Tuning a minibinder against a DUF4259 protein

The starting design is a helical minibinder of 92 residues, and its target is a DUF4259 domain-containing protein from Actinomycetes.

Target sequence: MGAWGSGPFENDGAGDLIASIGHGDFTFESAEWAFEDDYLEVDGGQIAVALLELVLIVRADRKRDPAVEELALDAFADALTSERLTWLIEMVERTIASTDSELFELWDEQGPEELAAWRIPVVDGLEDLRVLSV

Starting binder: QERRARREARRRARYLRFFARLRRRLRRYARLYGDNDADTQDFIRALMKAFDEADEEFSKGGGDSKEERRRIRRRLLRLFYRLYAFLRRRAR

Predicted complex (target, then binder):
């Protein structure tokens, strides 16, 4: 929802996700509410990008962001399946699309430099995720 | 019908959490940047005023429909992202 940077954990959606994982309350089913609409509200976009980064941390040796340094990720890592990775690829694709993505629209309204600063790292991470799901 | 009511209650709760978090973050920005320059002070004050107006609109029934909640929230999100961009450019 609100954001204080363009990084994957510099927003309230990621903050809620991190808290849910830390309390042991996160399931992939518990996030589905954010993706039910054809129009992807900012909440879903923030969750998708944060999930992408967490997957890369646990599966691709991505350096831990300070925001999640103390977060226990064993249960999250154990919950990853090929179906869930495929689903996440699709939700990240929705997030970075120029249509039907509120998060894209919010960054796009700030101009091409701000949009690129947010979008390019997400595109790169999405490519890494696709390699993991092959 | 009960599933629909539960989904709506969760959406309303998330919206209320959005307001609480945004208010806290705006107060933090006012503390950190309120003594900088007049332009920054004016921006923060305008955003806080817009927040108070949106909160009032939500309380007066604007929060009862999905479409109205989305409209109110988008207005605040747009201003919040503008503030972030404004502060980032000044910090360069």
């Amino acid at each position: 929802m609100g954001a204080w940077g363009s990084g994957p954990f510099e927003n309230d959606g990621a903050g809620d996700l991190i808290a849910s994982i830390g309390h042991g309350d996160f399931t992939f089913e518990s996030a589905e509410w954010a993706f039910e609409d054809d129009y992807l509200e900012v909440d879903g976009g923030q969750i998708a990008v944060a999930l992408l980064e967490l997957v890369l941390i646990v599966r691709a040796d991505r350096k831990r962001d300070p925001a999640v340094e103390e977060l226990a990720l064993d249960a999250f890592a154990d919950a990853l399946t090929s179906e869930r990775l495929t689903w996440l690829i699709e939700m990240v694709e929705r997030t970075i699309a120029s249509t039907d993505s509120e998060l894209f629209e919010l960054w796009d309204e700030q101009g091409p430099e701000e949009l690129a600063a947010w979008r390019i790292p997400v595109v790169d991470g999405l490519e890494d995720l696709r390699v993991l799901s092959v | 019908q009960e599933r629909r009511a539960r989904r709506e209650a969760r959406r309303r709760a998330r919206y209320l959490r959005f307001f609480a978090r945004l208010r806290r973050r705006l107060r933090r920005y006012a503390r950190l940047y309120g003594d900088n320059d007049a332009d920054t002070q004016d921006f923060i004050r305008a955003l806080m005023k817009a927040f108070d107006e949106a909160d009032e609109e939500f309380s007066k029934g604007g929060g009862d429909s999905k479409e109205e909640r989305r409209r109110i929230r988008r207005r605040l999100l747009r201003l919040f992202y503008r503030l972030y961009a404004f502060l980032r450019r000044r910090a360069r």

The binder rests its first and third helices on an acidic face of the target. From helix 1, arginines pair with target D12, D16 and E36, while F18 lies against target M1. Helix 3 offers basic side chains to target D37, E41, D43, E102, E105, E109 and E114, and sets L77, F80, Y81 and Y84 against a more hydrophobic patch that includes the target's first few residues.

All structures and binding outcomes here are computed, and none has been measured. Each round makes one or two swaps in the current lead, the best design so far, which changes only when a variant beats it.

Round 1. Binder R21 forms a salt bridge with target D16 and lies against D12, while R73 pairs with target E41, D43 and E102. Do R21E and R73Q strengthen the binder's hold? Result: No, predicted binding gets weaker. Neither new residue keeps a lasting contact, and binder K66 and R70 lose target D37. Removing positive charge and adding negative charge probably suits this acidic surface poorly.

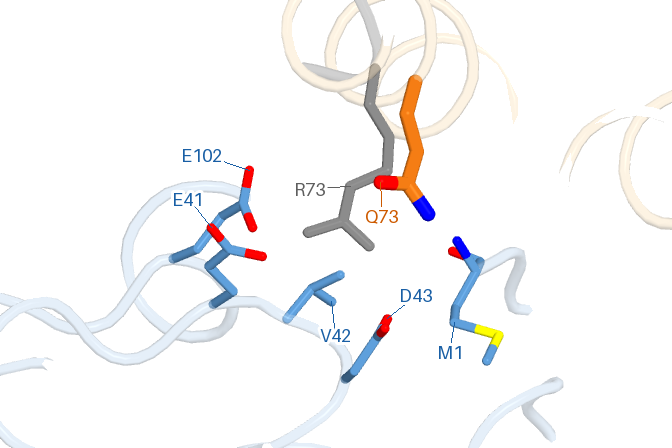
R73Q near target E41, D43 and E102, with the old side chain gray, the new one orange and target residues blue. Throughout, dashed lines are the polar contacts of just the one model drawn; the description keeps to bonds found in a majority of the models.

Round 2. Binder R25 touches target W4 and pairs with D12, and L77 nestles against target M1, V42 and L106. What is the effect of R25F with L77F? Result: Strongly negative, by prediction. No reliable bound arrangement emerges. Lost charge or crowding by the new rings could be responsible.

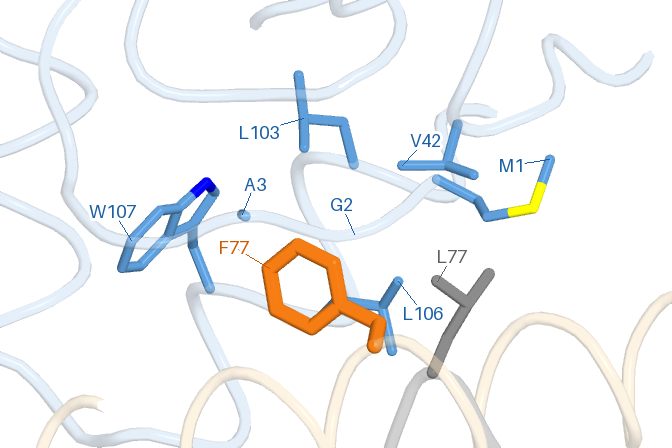
L77F among target M1, V42 and L106.

Round 3. Binder L77 sits against target M1, V42 and L106, and Y84 against target W4, G5 and W107. Do L77K and Y84F weaken binding? Result: Yes, predicted binding falls sharply. The binder cannot be placed with confidence. Pushing a charged lysine into a hydrophobic site seems the likelier cause, though the loss of the tyrosine hydroxyl is not tested separately.

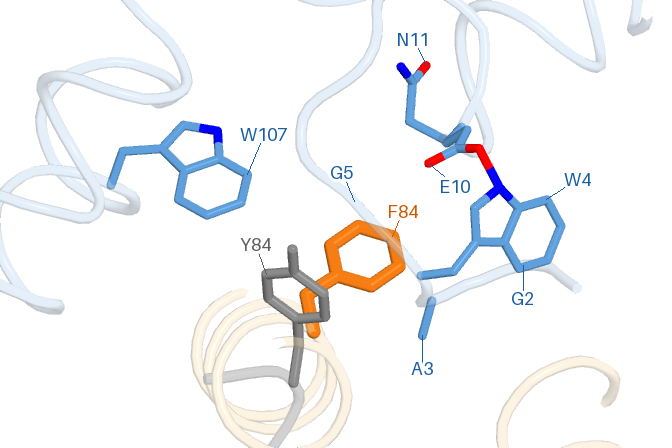
Y84F beside target W4, G5 and W107.

Round 4. Binder R21 engages target D12 and D16, while A85 only grazes target Q110. Are R21Q and A85L likely to make the binder stickier? Result: No, predicted binding is about unchanged. Q21 hydrogen-bonds to target D16, and L85 reaches target Q110 and E114. Position 21 seems able to manage with a neutral polar group, unless the leucine masks a loss.

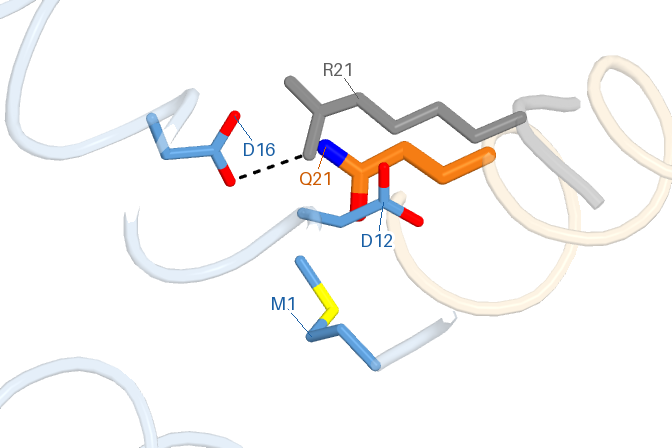
R21Q near target D12 and D16.

Round 5. Binder R74 hydrogen-bonds to target Y39 and pairs with E102, E105 and E109, and R88 pairs with target E114. Are R74K and R88K together enhancing, neutral or detrimental? Result: Enhancing, in the prediction, and both enter the current lead. K74 keeps target Y39 and E105 but gives up the other glutamates. K88 retains its salt bridge and also lies against target E114. Both swaps preserve charge, but the contacts do not clearly explain the gain.

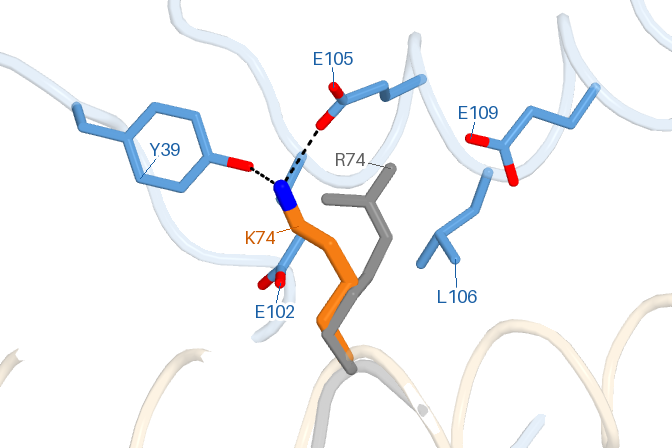
R74K among target Y39, E102, E105 and E109.

Round 6. Binder R70 pairs with target D37 and E41 and leans on Y39, while K74 holds target Y39 and E105. Do R70N and K74Y strengthen the hold? Result: No, predicted binding gets much weaker. The modelling yields no dependable complex, plausibly because neighboring turns of helix 3 both lose a charge that faces target carboxylates.

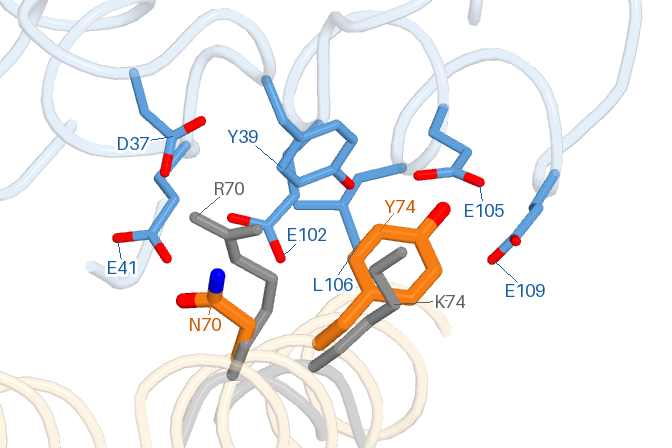
R70N and K74Y overlaid on the lead's bound position, near target D37, Y39, E41 and E105.

Round 7. Binder R25 lies on target W4 and forms a salt bridge with D12. What is the effect of R25Q? Result: Neutral, as predicted binding hardly moves. Q25 hydrogen-bonds to target D12, which apparently makes up for what the arginine offered. This shifts suspicion for round 2 toward L77F, although phenylalanine at 25 could not make that bond.

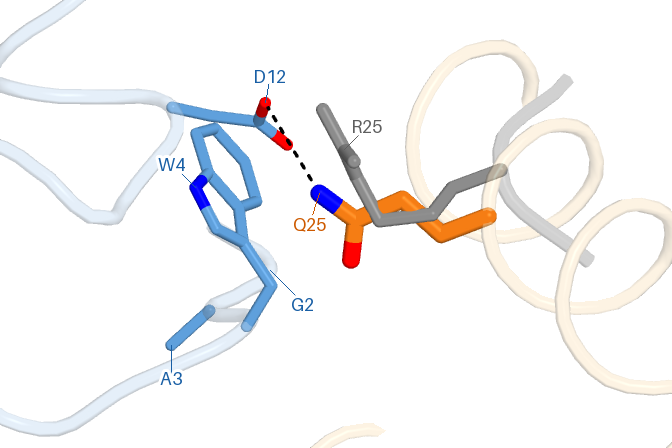
R25Q beside target W4 and D12.

Round 8. Binder Y15, on helix 1, hydrogen-bonds to target E41. Does Y15F weaken binding? Result: No, predicted binding looks about the same. Without the hydroxyl, F15 has no regular partner on the target. The bond seems dispensable, perhaps because binder R70 and R73 also engage target E41.

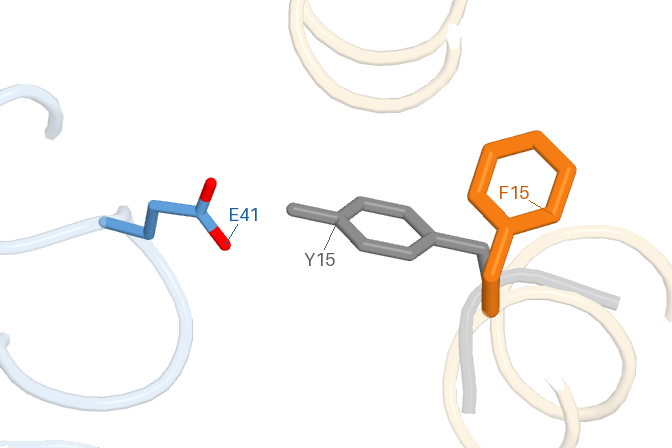
Y15F near target E41.

Round 9. On helix 3, binder R78 lies against target E109 and pairs with it, while F80 touches target G2. Are R78V and F80Y likely to make the binder stickier? Result: No, it is predicted to be less sticky. V78 only brushes target L106, E109 and Q110. Y80 adds a hydrogen bond to the backbone of target A3, and binder R82 picks up target E109. These gains may not repay the lost arginine, though either swap could be at fault.

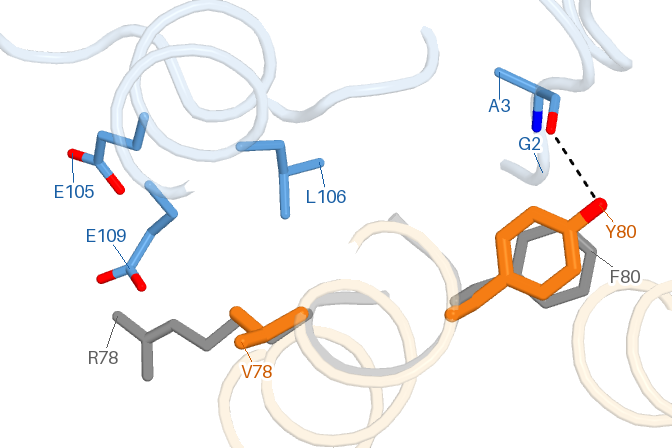
R78V and F80Y with target G2, A3, L106 and E109.

Round 10. Binder R14 rests on target W33, and K74 holds target Y39 and E105. Are R14K and K74Y enhancing, neutral or detrimental? Result: Strongly detrimental to predicted affinity. K14 scarcely reaches target W33. Y74 lies against target E102 and L106 and hydrogen-bonds to E109, but drops the lysine's partners. Both changes may matter, since arginine's flat tip suits a tryptophan ring and tyrosine cannot replace a positive charge.

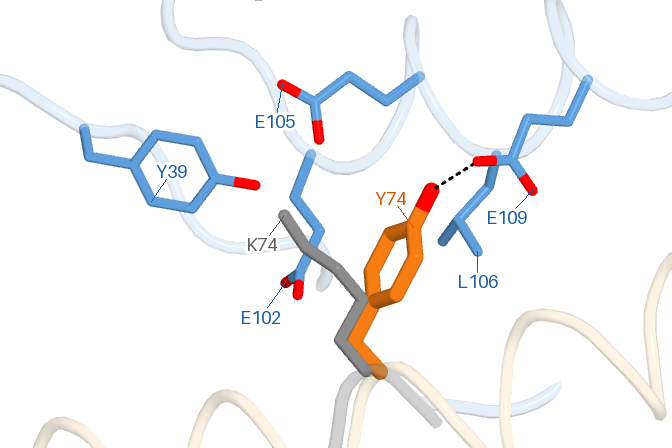
K74Y among target Y39, E102, E105, L106 and E109.

Round 11. Binder L22, on helix 1, makes only glancing contact with target G2. Does L22Q strengthen the hold? Result: Yes, predicted binding strengthens, and Q22 joins the current lead. The amide hydrogen-bonds to target D12. Binder R21 also gains a salt bridge to target D12 while leaving M1, and R11 gains one to target D37. A polar donor probably serves this spot better than an underused leucine.

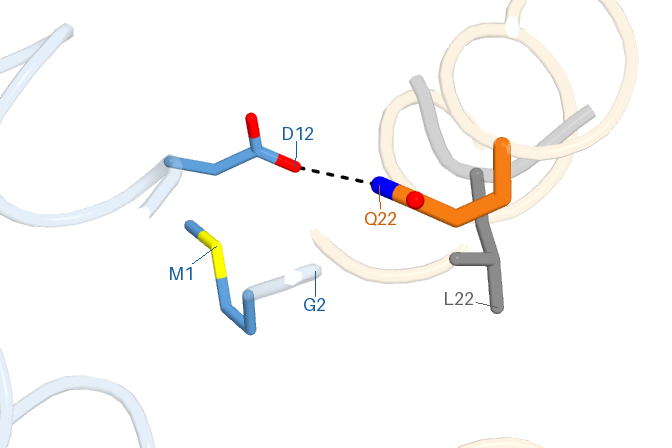
L22Q near target G2 and D12.

Round 12. Binder R11 pairs with target D37. Y81 fits among target A3, L103, L106, W107 and Q110 and hydrogen-bonds to Q46. What is the effect of R11H with Y81T? Result: Strongly negative in the model, which finds no trustworthy placement. Threonine is presumably too small to fill the tyrosine's site, though the loss of R11 may contribute.

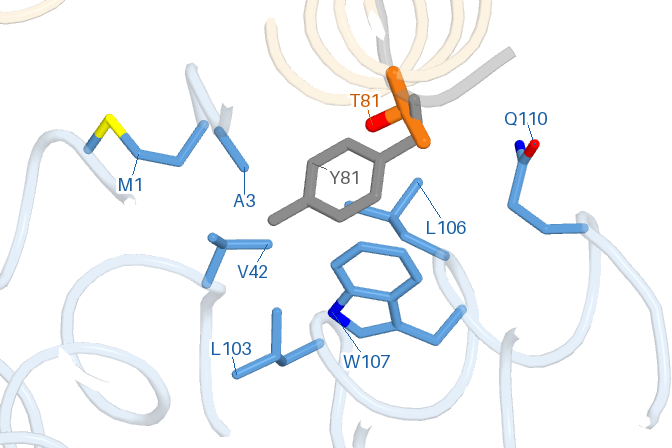
Y81T among target A3, L103, L106 and W107.

Round 13. Binder R70 bridges target D37 and E41 and rests against Y39. Does R70E weaken binding? Result: Yes, by a large predicted margin. No convincing complex forms. This lone swap puts a carboxylate where the target already has its own, so repulsion likely replaces attraction.

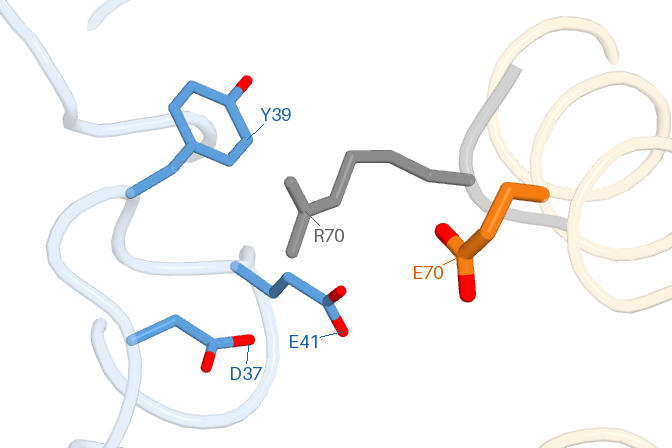
R70E facing target D37, Y39 and E41.

Round 14. Binder L77 occupies the space between target M1, V42 and L106. Is L77F alone likely to make the binder stickier? Result: No, it is predicted to be far less sticky, and its position on the target becomes uncertain. This swap could account for round 2 by itself. Taken with L77K, it suggests a site that needs both hydrophobicity and leucine's compact shape.

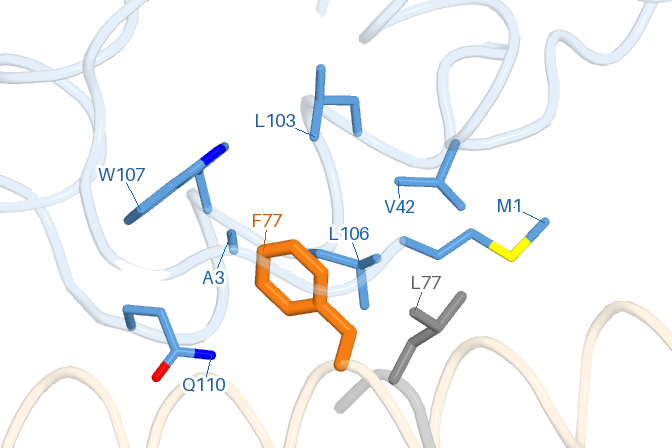
L77F surrounded by target M1, V42, L103 and L106.

Round 15. Binder Y15 hydrogen-bonds to target E41, and K74 engages target Y39 and E105. Are Y15N and K74S enhancing, neutral or detrimental? Result: Strongly detrimental, as computed. N15 finds no stable partner, S74 just skims target E102, and binder R73 loses its bridges to target E41 and E102. Round 8 suggests the Y15 bond is expendable, which points to the missing lysine, though losing the ring at 15 may also hurt.

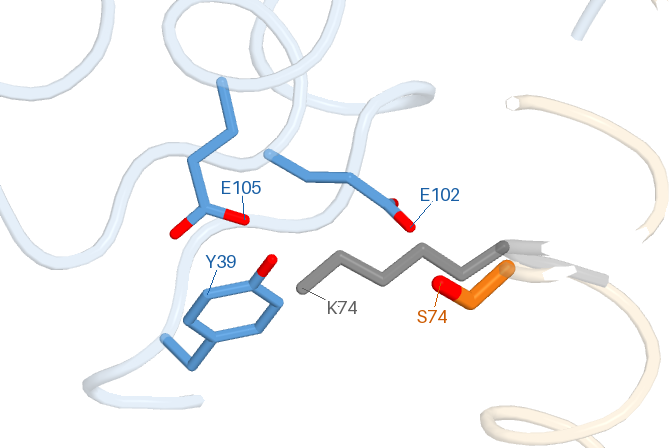
K74S near target Y39, E102 and E105.

Round 16. Binder R14 lies against target W33. Does R14Y strengthen the hold? Result: No, predicted binding gets much weaker. Y14 touches target M1 and D43 as well as W33, while binder R11 loses target D37. Wider contact does not help here. Since lysine also features in a losing variant, arginine's combination of charge, reach and flatness may be what counts.

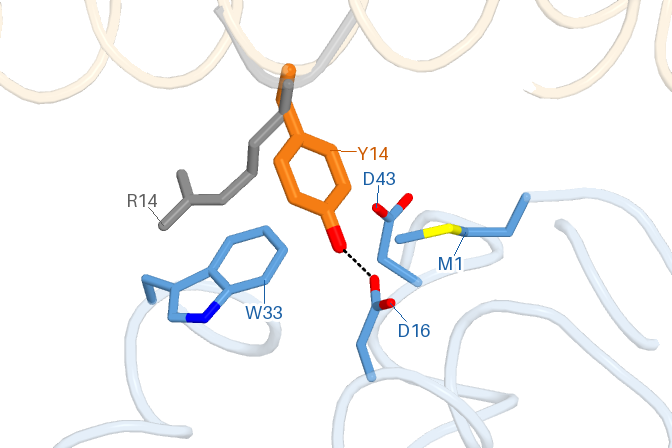
R14Y among target M1, W33 and D43.

Round 17. Binder F80 by now has no consistent target contact, while Y84 lies on target W4, G5 and W107. What is the effect of F80L with Y84Q? Result: Positive for predicted binding, and both pass into the current lead. L80 lightly touches target G2, and Q84 sits against target A3, W4 and W107. Binder K74 gains contact with target E102, while K88 loses its bridge to target E114. Smaller side chains may let helix 3 settle better, but neither swap can be credited alone.

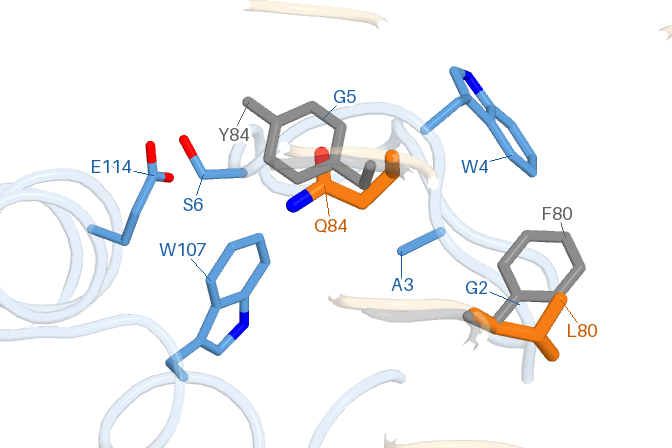
F80L and Y84Q beside target G2, A3, W4 and W107.

Round 18. Binder K74 contacts target Y39, E102 and E105, and R78 pairs with target E105 and E109. Do K74D and R78K weaken binding? Result: Yes, the predicted loss is large, and no bound position is well supported. R78K preserves charge, so an aspartate facing the target's glutamates is the likelier cause.

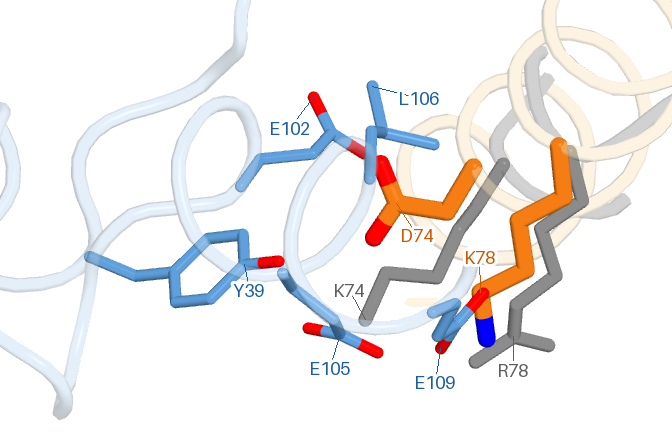
K74D and R78K overlaid on the lead's bound position, near target E102, E105 and E109.

Round 19. Binder K74 hydrogen-bonds to target Y39, touches E102 and pairs with E105. Is K74R likely to make the binder stickier? Result: No, predicted binding is about level, so lysine stays. R74 keeps those partners and adds target L106 and E109, while binder R78 loses target E105. Either basic residue seems to serve, which cautions against crediting R74K alone for round 5.

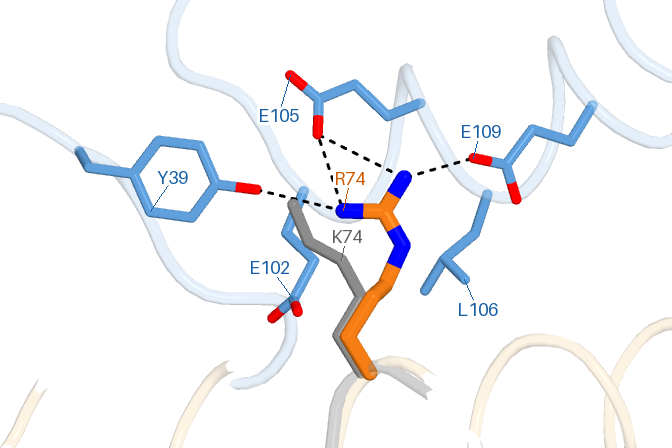
K74R among target Y39, E102, E105, L106 and E109.

The best design is the lead from round 17, carrying L22Q, R74K, F80L, Y84Q and R88K. Its interface is modelled with confidence, and its predicted binding is far better than that of the start.

Final binder: QERRARREARRRARYLRFFARQRRRLRRYARLYGDNDADTQDFIRALMKAFDEADEEFSKGGGDSKEERRRIRKRLLRLLYRLQAFLKRRAR

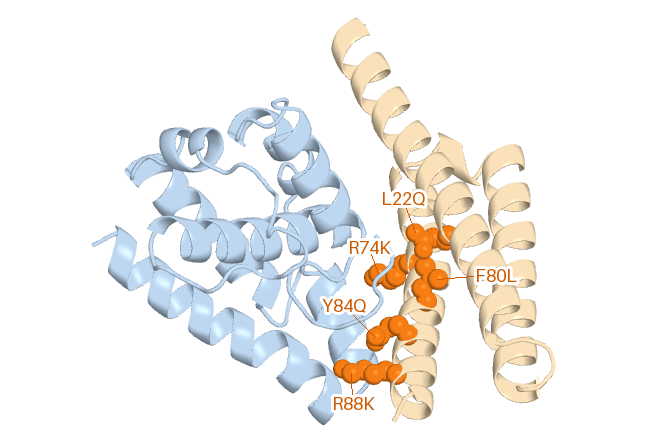
The final complex, with the target pale blue, the binder pale orange and side chains that differ from the start as orange spheres.

The predictions favor a binder that meets this target's acids with positive charge and fits its hydrophobic patch closely. On helix 3, that means R70 facing target D37 and E41, and lysine or arginine at 74 facing target Y39 and E105. Leucine suits position 77, against target M1, V42 and L106. R73, R78 and the large ring of Y81 also look worth keeping, though they were changed only in paired swaps. Leucine at 80 and glutamine at 84 are favored as a pair.

On helix 1, the predictions favor arginine at 14 against target W33 and glutamine at 22 to bond with target D12. Positions 21 and 25 appear to tolerate glutamine, and Y15 can spare its hydroxyl. The changes to avoid are acidic side chains facing target carboxylates, loss of charge at 70 or 74, tyrosine at 14, a ring or charge at 77, and probably a small residue at 81.